Q: The target is a DUF1499 domain-containing protein from Methylococcales: MSIHFSYALIIIFLVTMSTPSQTRAQNVSQLSQCPNSPNCVSSKASPSDTGHFIEPFTLKMNASTAWPFILKVLQEQPRTQIKEVTNDLIQAEVTSLIFRFTDDITLLLNEKNQTIDVRSASRVGYSDLGVNRKRIATLRKILQQAQVIK

The starting design is a 65-residue minibinder: SYEEKIAEIIEILLYDPELAEEVMADMEHFIQYVEMSGGSEEEKAVVEISKILIPLYEIKKALNQ

Computed backbone of the complex, before any changes:
């Protein structure tokens, strides 16, 4: 029976190890750059790159209180699915209503700076007619009204 | 199906102004996607329908001001 017991322990160990890796701790250091297409906004873009640049969020309260609230607000947005959550990273997908195009949202918490870097980008196409920028502006407005960010 | 998508688009453009702007952007994205990628004949037909619906909605919006 020891050989079957050993396989069961190995399987459980592998499953538990893979679960922690779902937090994506290794990829929290940087947002992806925007491509040349205008269907991307990022707070990591150069401020002089006005087509891609958008201001980060600046926290008005403690990050440990703000972060779970920001997650909740994002989850409540239309056609938005959370894909990954860590202590400093949220990744979500937004699907368009009719043709089901996917846009990606990334929030990266900078706890020392009390800021959140943001990126919203379409996976395909060229122009988004400002949809990604409007999405971040809507999220910003909700969080400002809730006194979570400045 | 694309027939169902067009029916949904028309209903929203007629009766749901809050969603209509999202649908307008979705149609513009689809037009760009198909024109860049070279779509099927059915997708090209949806593009042509979208190109008709967009200006008709803009007229409707202007008349409701």
């Amino acid at each position: 029976m020891s050989i079957h017991f050993s396989y069961a322990l190995i399987i459980i160990f592998l499953v538990t190890m893979s679960t922690p890796s779902q937090t994506r701790a290794q990829n929290v250091s940087q947002l992806s750059q925007c491509p040349n297409s205008p269907n991307c906004v990022s707070s990591k873009a150069s401020p002089s790159d006005t087509g891609h640049f958008i201001e980060p969020f600046t926290l008005k309260m403690n990050a440990s209180t703000a972060w779970p609230f920001i997650l909740k607000v994002l989850q409540e947005q239309p056609r938005t699915q959370i894909k990954e959550v860590t202590n400093d990273l949220i990744q979500a997908e937004v699907t368009s209503l009719i043709f089901r195009f996917t846009d990606d949202i990334t929030l990266l918490l900078n706890e020392k700076n009390q800021t959140i870097d943001v990126r919203s980008a379409s996976r395909v196409g060229y122009s988004d007619l400002g949809v990604n920028r409007k999405r971040i502006a809507t999220l910003r407005k909700i969080l400002q009204q809730a006194q979570v960010i400045k | 199906s694309y027939e169902e998508k067009i029916a949904e688009i028309i209903e929203i453009l007629l009766y749901d102004p809050e969603l209509a702007e999202e649908v307008m952007a979705d149609m513009e994205h689809f037009i760009q996607y198909v024109e860049m990628s070279g779509g099927s004949e059915e997708e090209k037909a949806v593009v042509e329908i979208s190109k008709i619906l967009i200006p008709l909605y803009e007229i409707k919006k202007a008349l409701n001001q």

Where do they meet?

A: Mainly along two stretches of the target. One runs from Ser96 to Phe101 and displays the hydrophobic side chains of Leu97, Ile98, Phe99 and Phe101. The other is a loop from Val124 to Leu129. The binder's second helix spans both, while its first and third helices help cover the hydrophobic stretch. All structures and outcomes here are computed predictions, not measurements.

Q: The first candidate is H29N, in the second helix. How does it fare?

A: It is predicted to be neutral. The binder's His29 rests against the target's Phe101 and hydrogen-bonds to the backbone of Val124. Asparagine keeps the Phe101 contact but loses the bond, while the binder's Gln32 gains contact with target Tyr126. That bond therefore seems dispensable. Only a candidate that ranks better is carried forward, so the starting sequence remains the working design.

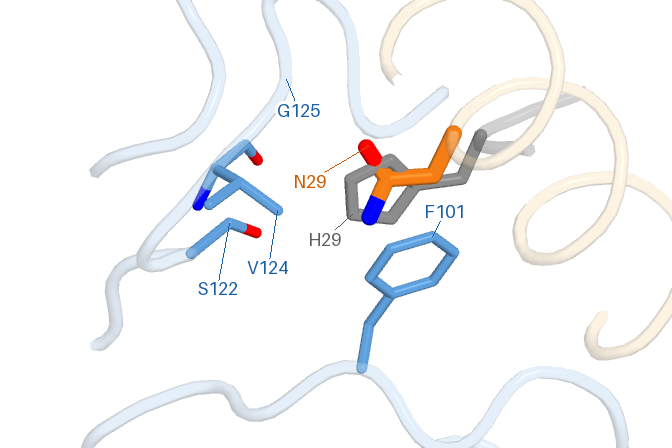
H29N near target Phe101 and Val124, with the old side chain gray, the new one orange and target residues blue. Dashes in these pictures mark polar contacts in a single prediction; the description keeps to bonds found in a majority of the models.

Q: What about Y2N in the first helix together with V46A in the third?

A: The modelled interaction gets much weaker. Binder position 2 has no steady contact either way. Val46 lies against the target's Phe99, whereas alanine only grazes its Met17 in a shifted pose. The binder's Lys5 loses its hold on target Ile98 and Phe99, and a new salt bridge from binder Glu21 to target Lys134 does not compensate. Reduced cover for Phe99 is a plausible cause, but Y2N could also contribute.

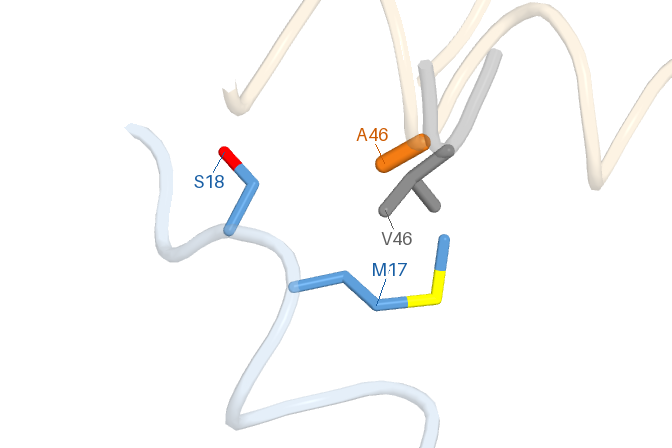
V46A near target Met17 and Ser18, with the old binder laid onto the new pose.

Q: And I9F, in the first helix?

A: It ranks far worse. Isoleucine and phenylalanine both touch the target's Ile98 and Phe99, so the contacts do not explain the drop. The ring may simply fit this space less well.

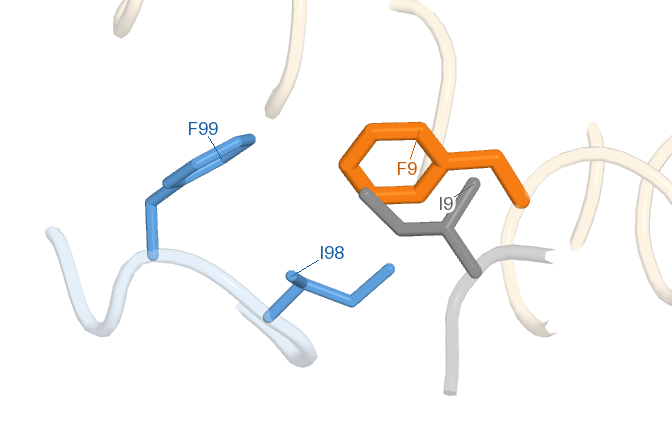
I9F beside target Ile98 and Phe99.

Q: What happens with E8L in the first helix and I54V in the third?

A: The pair is predicted to be tolerated, with no gain. Leucine meets the target's Ile98 as glutamate does, and binder position 54 has no consistent contact before or after. The negative charge at position 8 appears unnecessary.

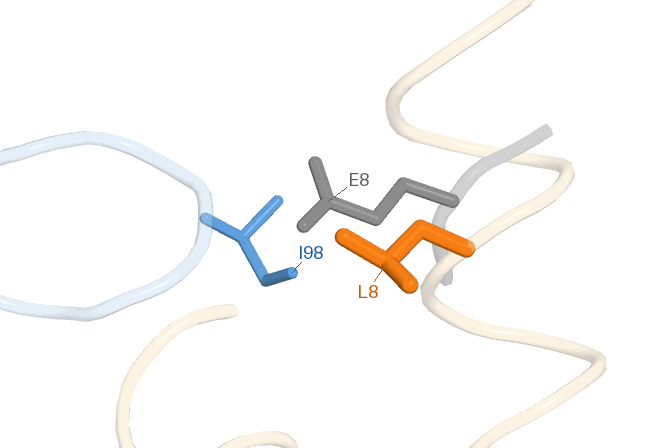
E8L next to target Ile98.

Q: How about E8R combined with Y33F, in the second helix?

A: This candidate ranks about the same. Arginine reaches the target's Leu97 as well as Ile98, and phenylalanine keeps tyrosine's contacts with target Phe101 and Val124. Meanwhile the binder's Lys5 loses its hydrogen bond to the Ile98 backbone. Even a charge reversal at position 8 seems to be accommodated in this pairing.

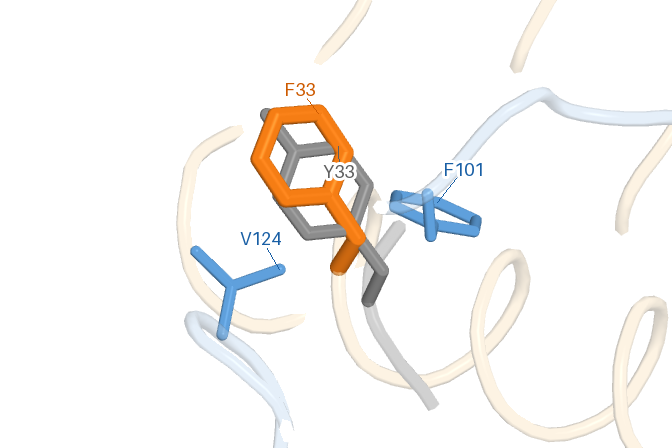
Y33F beside target Phe101 and Val124.

Q: What does Q32I do, in the second helix?

A: It is predicted to be severely damaging. The binder's Gln32 sits against the target's Ser127 and hydrogen-bonds to its backbone, which an isoleucine side chain cannot do. Losing that polar link may matter, but this candidate cannot be placed reliably on the target, so its contacts are unknown.

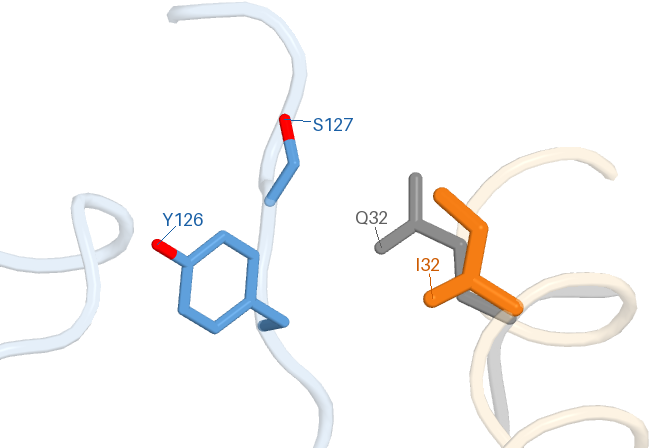
Q32I near target Tyr126 and Ser127, with the variant laid onto the earlier design's pose.

Q: Back in the first helix, what about K5F?

A: It is expected to reduce affinity sharply. The binder's Lys5 lies along the target's Ile98 and Phe99 and hydrogen-bonds to the Ile98 backbone. Phenylalanine still touches both and adds target Phe13, but the bond goes and the pose shifts. Although binder Gln32 picks up target Tyr126, binder Glu8 and Ile9 come away from the hydrophobic stretch. The ring seems to make its contacts at its neighbors' expense.

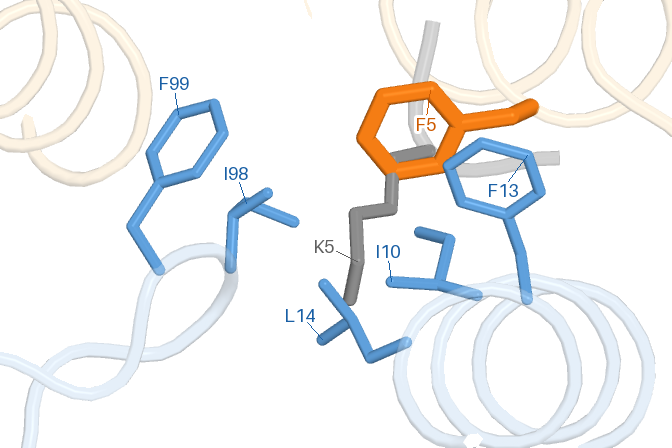
K5F among target Phe13, Ile98 and Phe99, with the old binder laid onto the new pose.

Q: And I9V with A25Y, which is in the second helix?

A: The modelled interaction gets weaker. The binder's Ala25 only brushes the target's Leu129 and Val131. Tyrosine contacts target Asp128 and Val131 and hydrogen-bonds to Asp103 and Ser122. However, the pose shifts, and the shorter valine at binder position 9 keeps target Ile98 but loses Phe99. Either substitution could be responsible, and new hydrogen bonds evidently do not guarantee a better prediction.

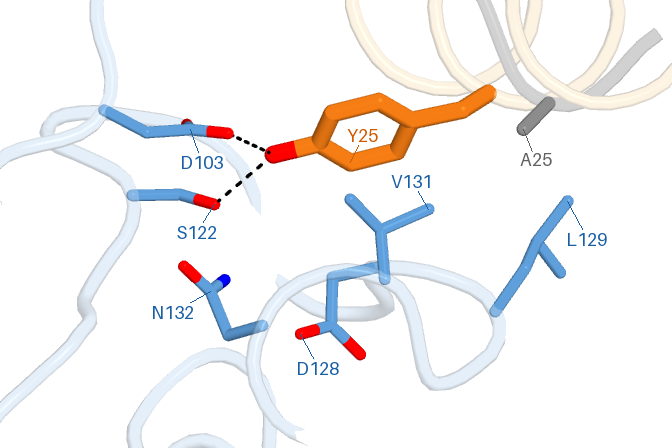
A25Y among target Asp103, Ser122, Asp128 and Val131.

Q: How does I12F, in the first helix, turn out?

A: It is predicted to be strongly deleterious. The binder's Ile12 skims the target's Leu97 and Ile98, while phenylalanine meets Ile3 and Tyr7 near the target's N-terminus. The pose shifts, giving a salt bridge between binder Glu21 and target Lys134 but detaching binder Lys5 from target Ile98 and Phe99. The larger side chain appears to favor a placement that covers the main site less well.

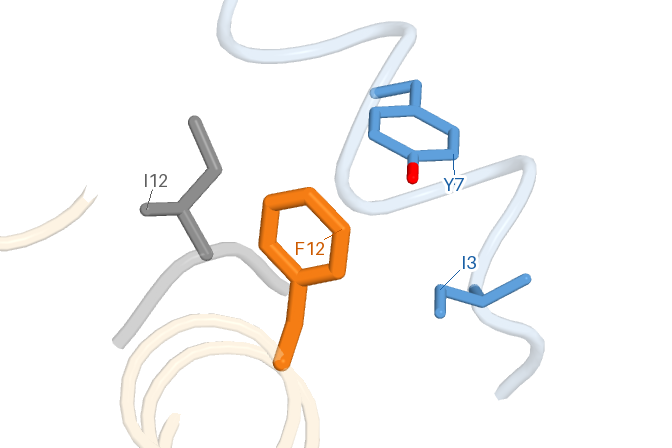
I12F near target Ile3 and Tyr7, with the old binder laid onto the new pose.

Q: What does Y33F do by itself?

A: The modelled interaction is essentially unchanged. The ring stays against the target's Phe101, though it loses Val124, and the binder's Gln32 no longer nestles against target Ser127. With the earlier pairing, this suggests that the tyrosine hydroxyl adds little.

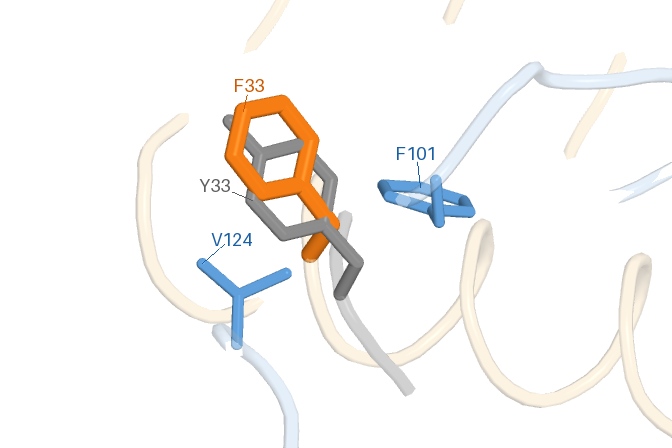
Y33F as a single substitution, with target Phe101 and Val124.

Q: And F30V, in the middle of the second helix?

A: It ranks worse. Valine still contacts the target's Phe99 and Phe101, but the binder's Asp26 loses its hydrogen bond to the backbone of target Leu97. New contacts from binder Ala25 to target Val131 and binder Gln32 to target Tyr126 do not make up the difference. A large ring probably fills the space beside the target's aromatic side chains better.

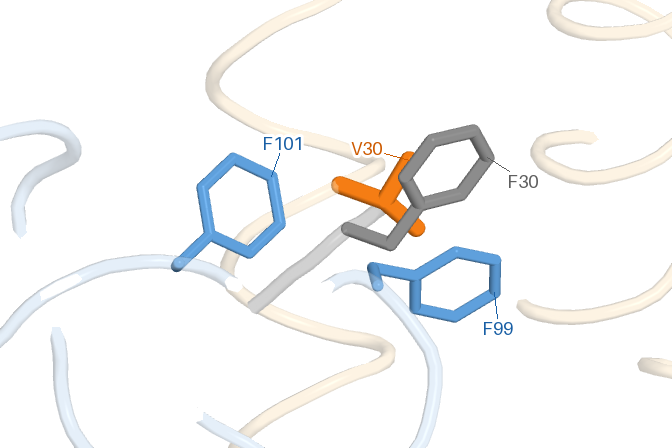
F30V beside target Phe99 and Phe101.

Q: What about D26L with E28D, both in that helix?

A: The pair is expected to reduce affinity greatly. The binder's Asp26 hydrogen-bonds to the target's Ser96 and to the backbone of Leu97, Ile98 and Phe99, a job suited to a small carboxylate and impossible for leucine. The binder adopts a different pose, with Leu26 against target Ser127 and Leu129. Binder position 28 leaves Leu129 to touch target Ser96 and bond to the Leu97 backbone. This hints that the site favors an aspartate, though the two effects cannot be separated.

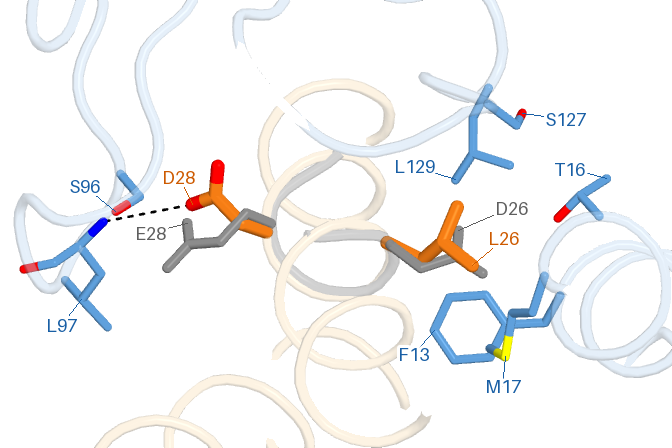
D26L and E28D near target Ser96, Leu97, Ser127 and Leu129, with the old binder laid onto the new pose.

Q: How do K5W and Q32Y fare together?

A: They are predicted to be damaging. Tryptophan keeps lysine's contacts with the target's Ile98 and Phe99, and tyrosine lies against target Gly125 and Tyr126 instead of Ser127. Each gives up a hydrogen bond to the target backbone, at Ile98 and Ser127 respectively. Aromatic bulk may be a poor exchange for these flexible polar side chains, but the blame cannot be divided.

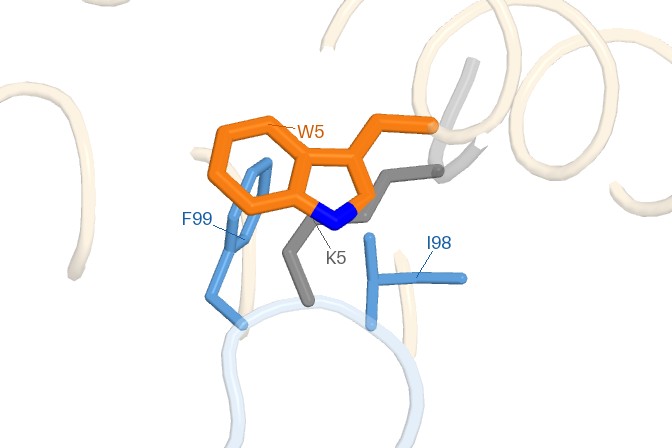
K5W beside target Ile98 and Phe99.

Q: What happens with M36W, toward the end of the second helix?

A: The modelled interaction weakens. Methionine lies across the target's Gly125 and Tyr126, whereas tryptophan finds no lasting contact. A flexible chain can presumably follow this loop more closely than a broad, rigid ring.

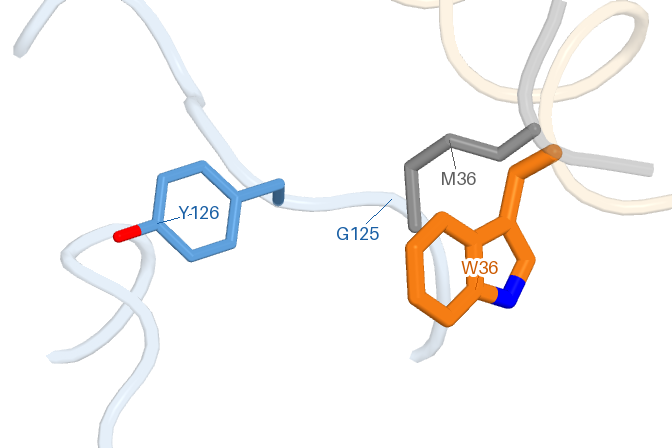
M36W near target Gly125 and Tyr126.

Q: And H29F?

A: It is expected to enhance affinity, and this candidate becomes the working design. Phenylalanine gives up histidine's hydrogen bond to the backbone of target Val124, but keeps Phe101 and settles against Val124, Gly125, Ser127 and Asp128. Asparagine also loses that bond, without such broad contact, and is neutral. The gain therefore probably comes from a nonpolar ring fitting between the two stretches of the site.

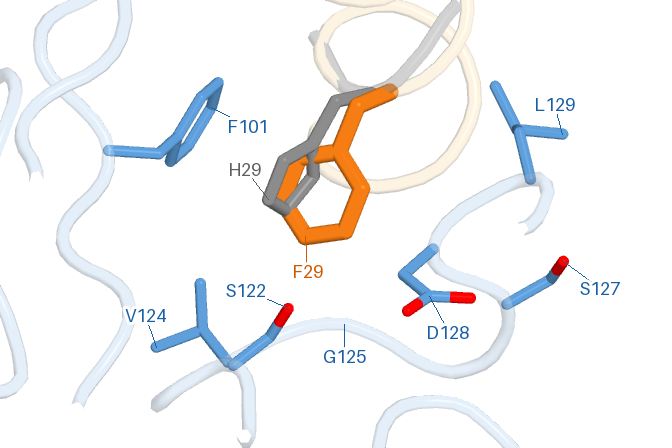
H29F among target Phe101, Val124, Gly125, Ser127 and Asp128, with the old binder laid onto the new pose.

Q: With Phe29 now in the binder, what do D26T and Y33R do?

A: This candidate ranks far worse, and no dependable pose emerges. Threonine lacks the carboxylate with which the binder's Asp26 engages target Ser96 through Phe99, and arginine replaces the ring beside target Phe101 and Val124 with a charged group. Either could be disruptive, but there are no reliable new contacts to interpret.

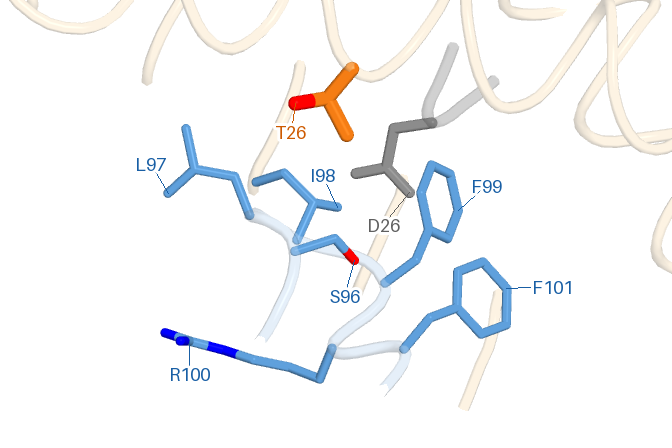
D26T beside the target stretch from Ser96 to Phe101.

Q: How about adding just E8L to the working design?

A: It is predicted to be neutral and is not kept. Glutamate and leucine both touch the target's Ile98. As in the earlier pairings with leucine and arginine, binder position 8 seems fairly indifferent to charge.

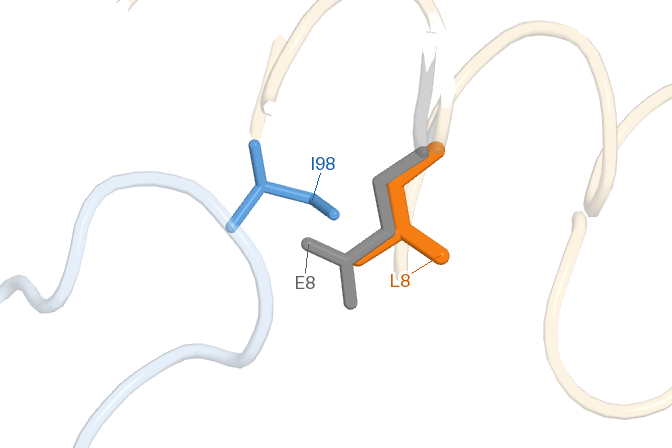
E8L as a single substitution, next to target Ile98.

Q: What about L19K with A25T, both in the second helix?

A: The modelled interaction gets stronger, so both join the working design. Lysine keeps leucine's contact with the target's Leu97, plausibly through its long hydrocarbon stem. Threonine sits against target Leu129, which alanine scarcely reaches. In exchange, binder Glu28 loses Leu129 and binder Phe29 loses target Ser127. A closer fit at position 25 may help, but neither substitution is tested alone, so the credit belongs to the pair.

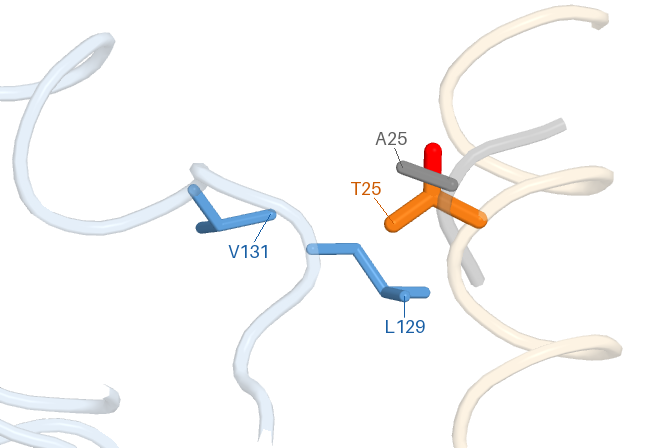
A25T beside target Leu129 and Val131.

Q: And T25A together with D26F?

A: That combination is predicted to be highly deleterious, and the working design stays as it is. No trustworthy placement is found. Alanine removes the threonine that meets target Leu129, while phenylalanine cannot reproduce aspartate's hydrogen bonds to target Ser96 and the adjoining backbone. Since alanine at position 25 is compatible with the starting pose, D26F is the likelier cause, though it is not isolated.

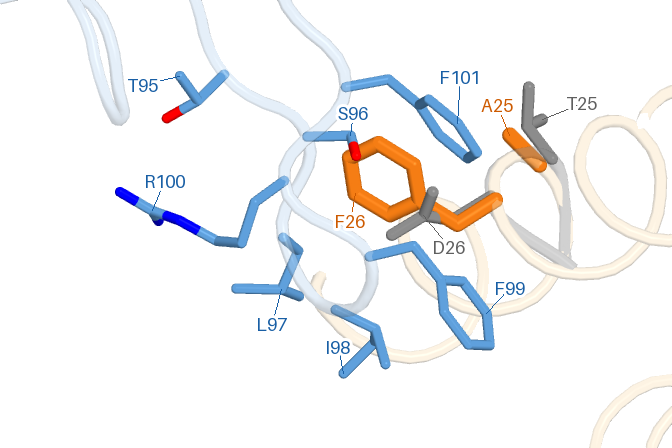
D26F and T25A near target Thr95 through Phe101, with the variant laid onto the earlier design's pose.

Q: Which design ranks best overall?

A: The one carrying H29F, L19K and A25T. It ranks better than the start, and its interface is predicted with confidence. Its sequence is: SYEEKIAEIIEILLYDPEKAEEVMTDMEFFIQYVEMSGGSEEEKAVVEISKILIPLYEIKKALNQ

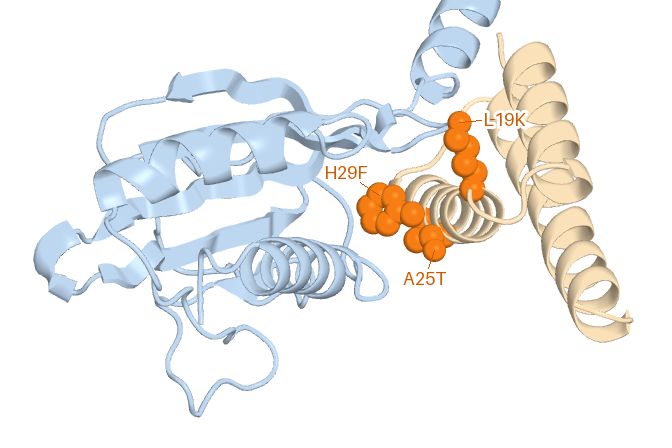
The final complex, with the target pale blue, the binder pale orange and the side chains changed by L19K, A25T and H29F as orange spheres.

Q: What does this target want from a binder?

A: The predictions favor a polar anchor within a closely fitting hydrophobic surface. The apparent anchor is the binder's Asp26, bonded to target Ser96 and the backbone of Leu97 through Phe99. Every candidate replacing it ranks far worse, although each carries a second substitution. Around it, binder Lys5, Ile9, Val23, Phe30 and Val46 cover the target's Ile98 and Phe99, and binder Glu22 forms a salt bridge with target Arg79.

Toward the target's Phe101 and its Val124 to Leu129 loop, the predictions favor a binder with phenylalanine at 29, a hydrogen-bonding glutamine at 32, tyrosine or phenylalanine at 33 and a flexible methionine at 36. Thr25 and Lys19 are favored as a pair, and position 8 is permissive.

They disfavor aromatic bulk at binder positions 5, 9, 12 and 36, shrinking Phe30 and possibly Val46, and giving up the backbone hydrogen bonds made by Asp26 or Gln32. Extra contacts are best avoided when they come with a shift that uncovers the target's Ile98 or Phe99.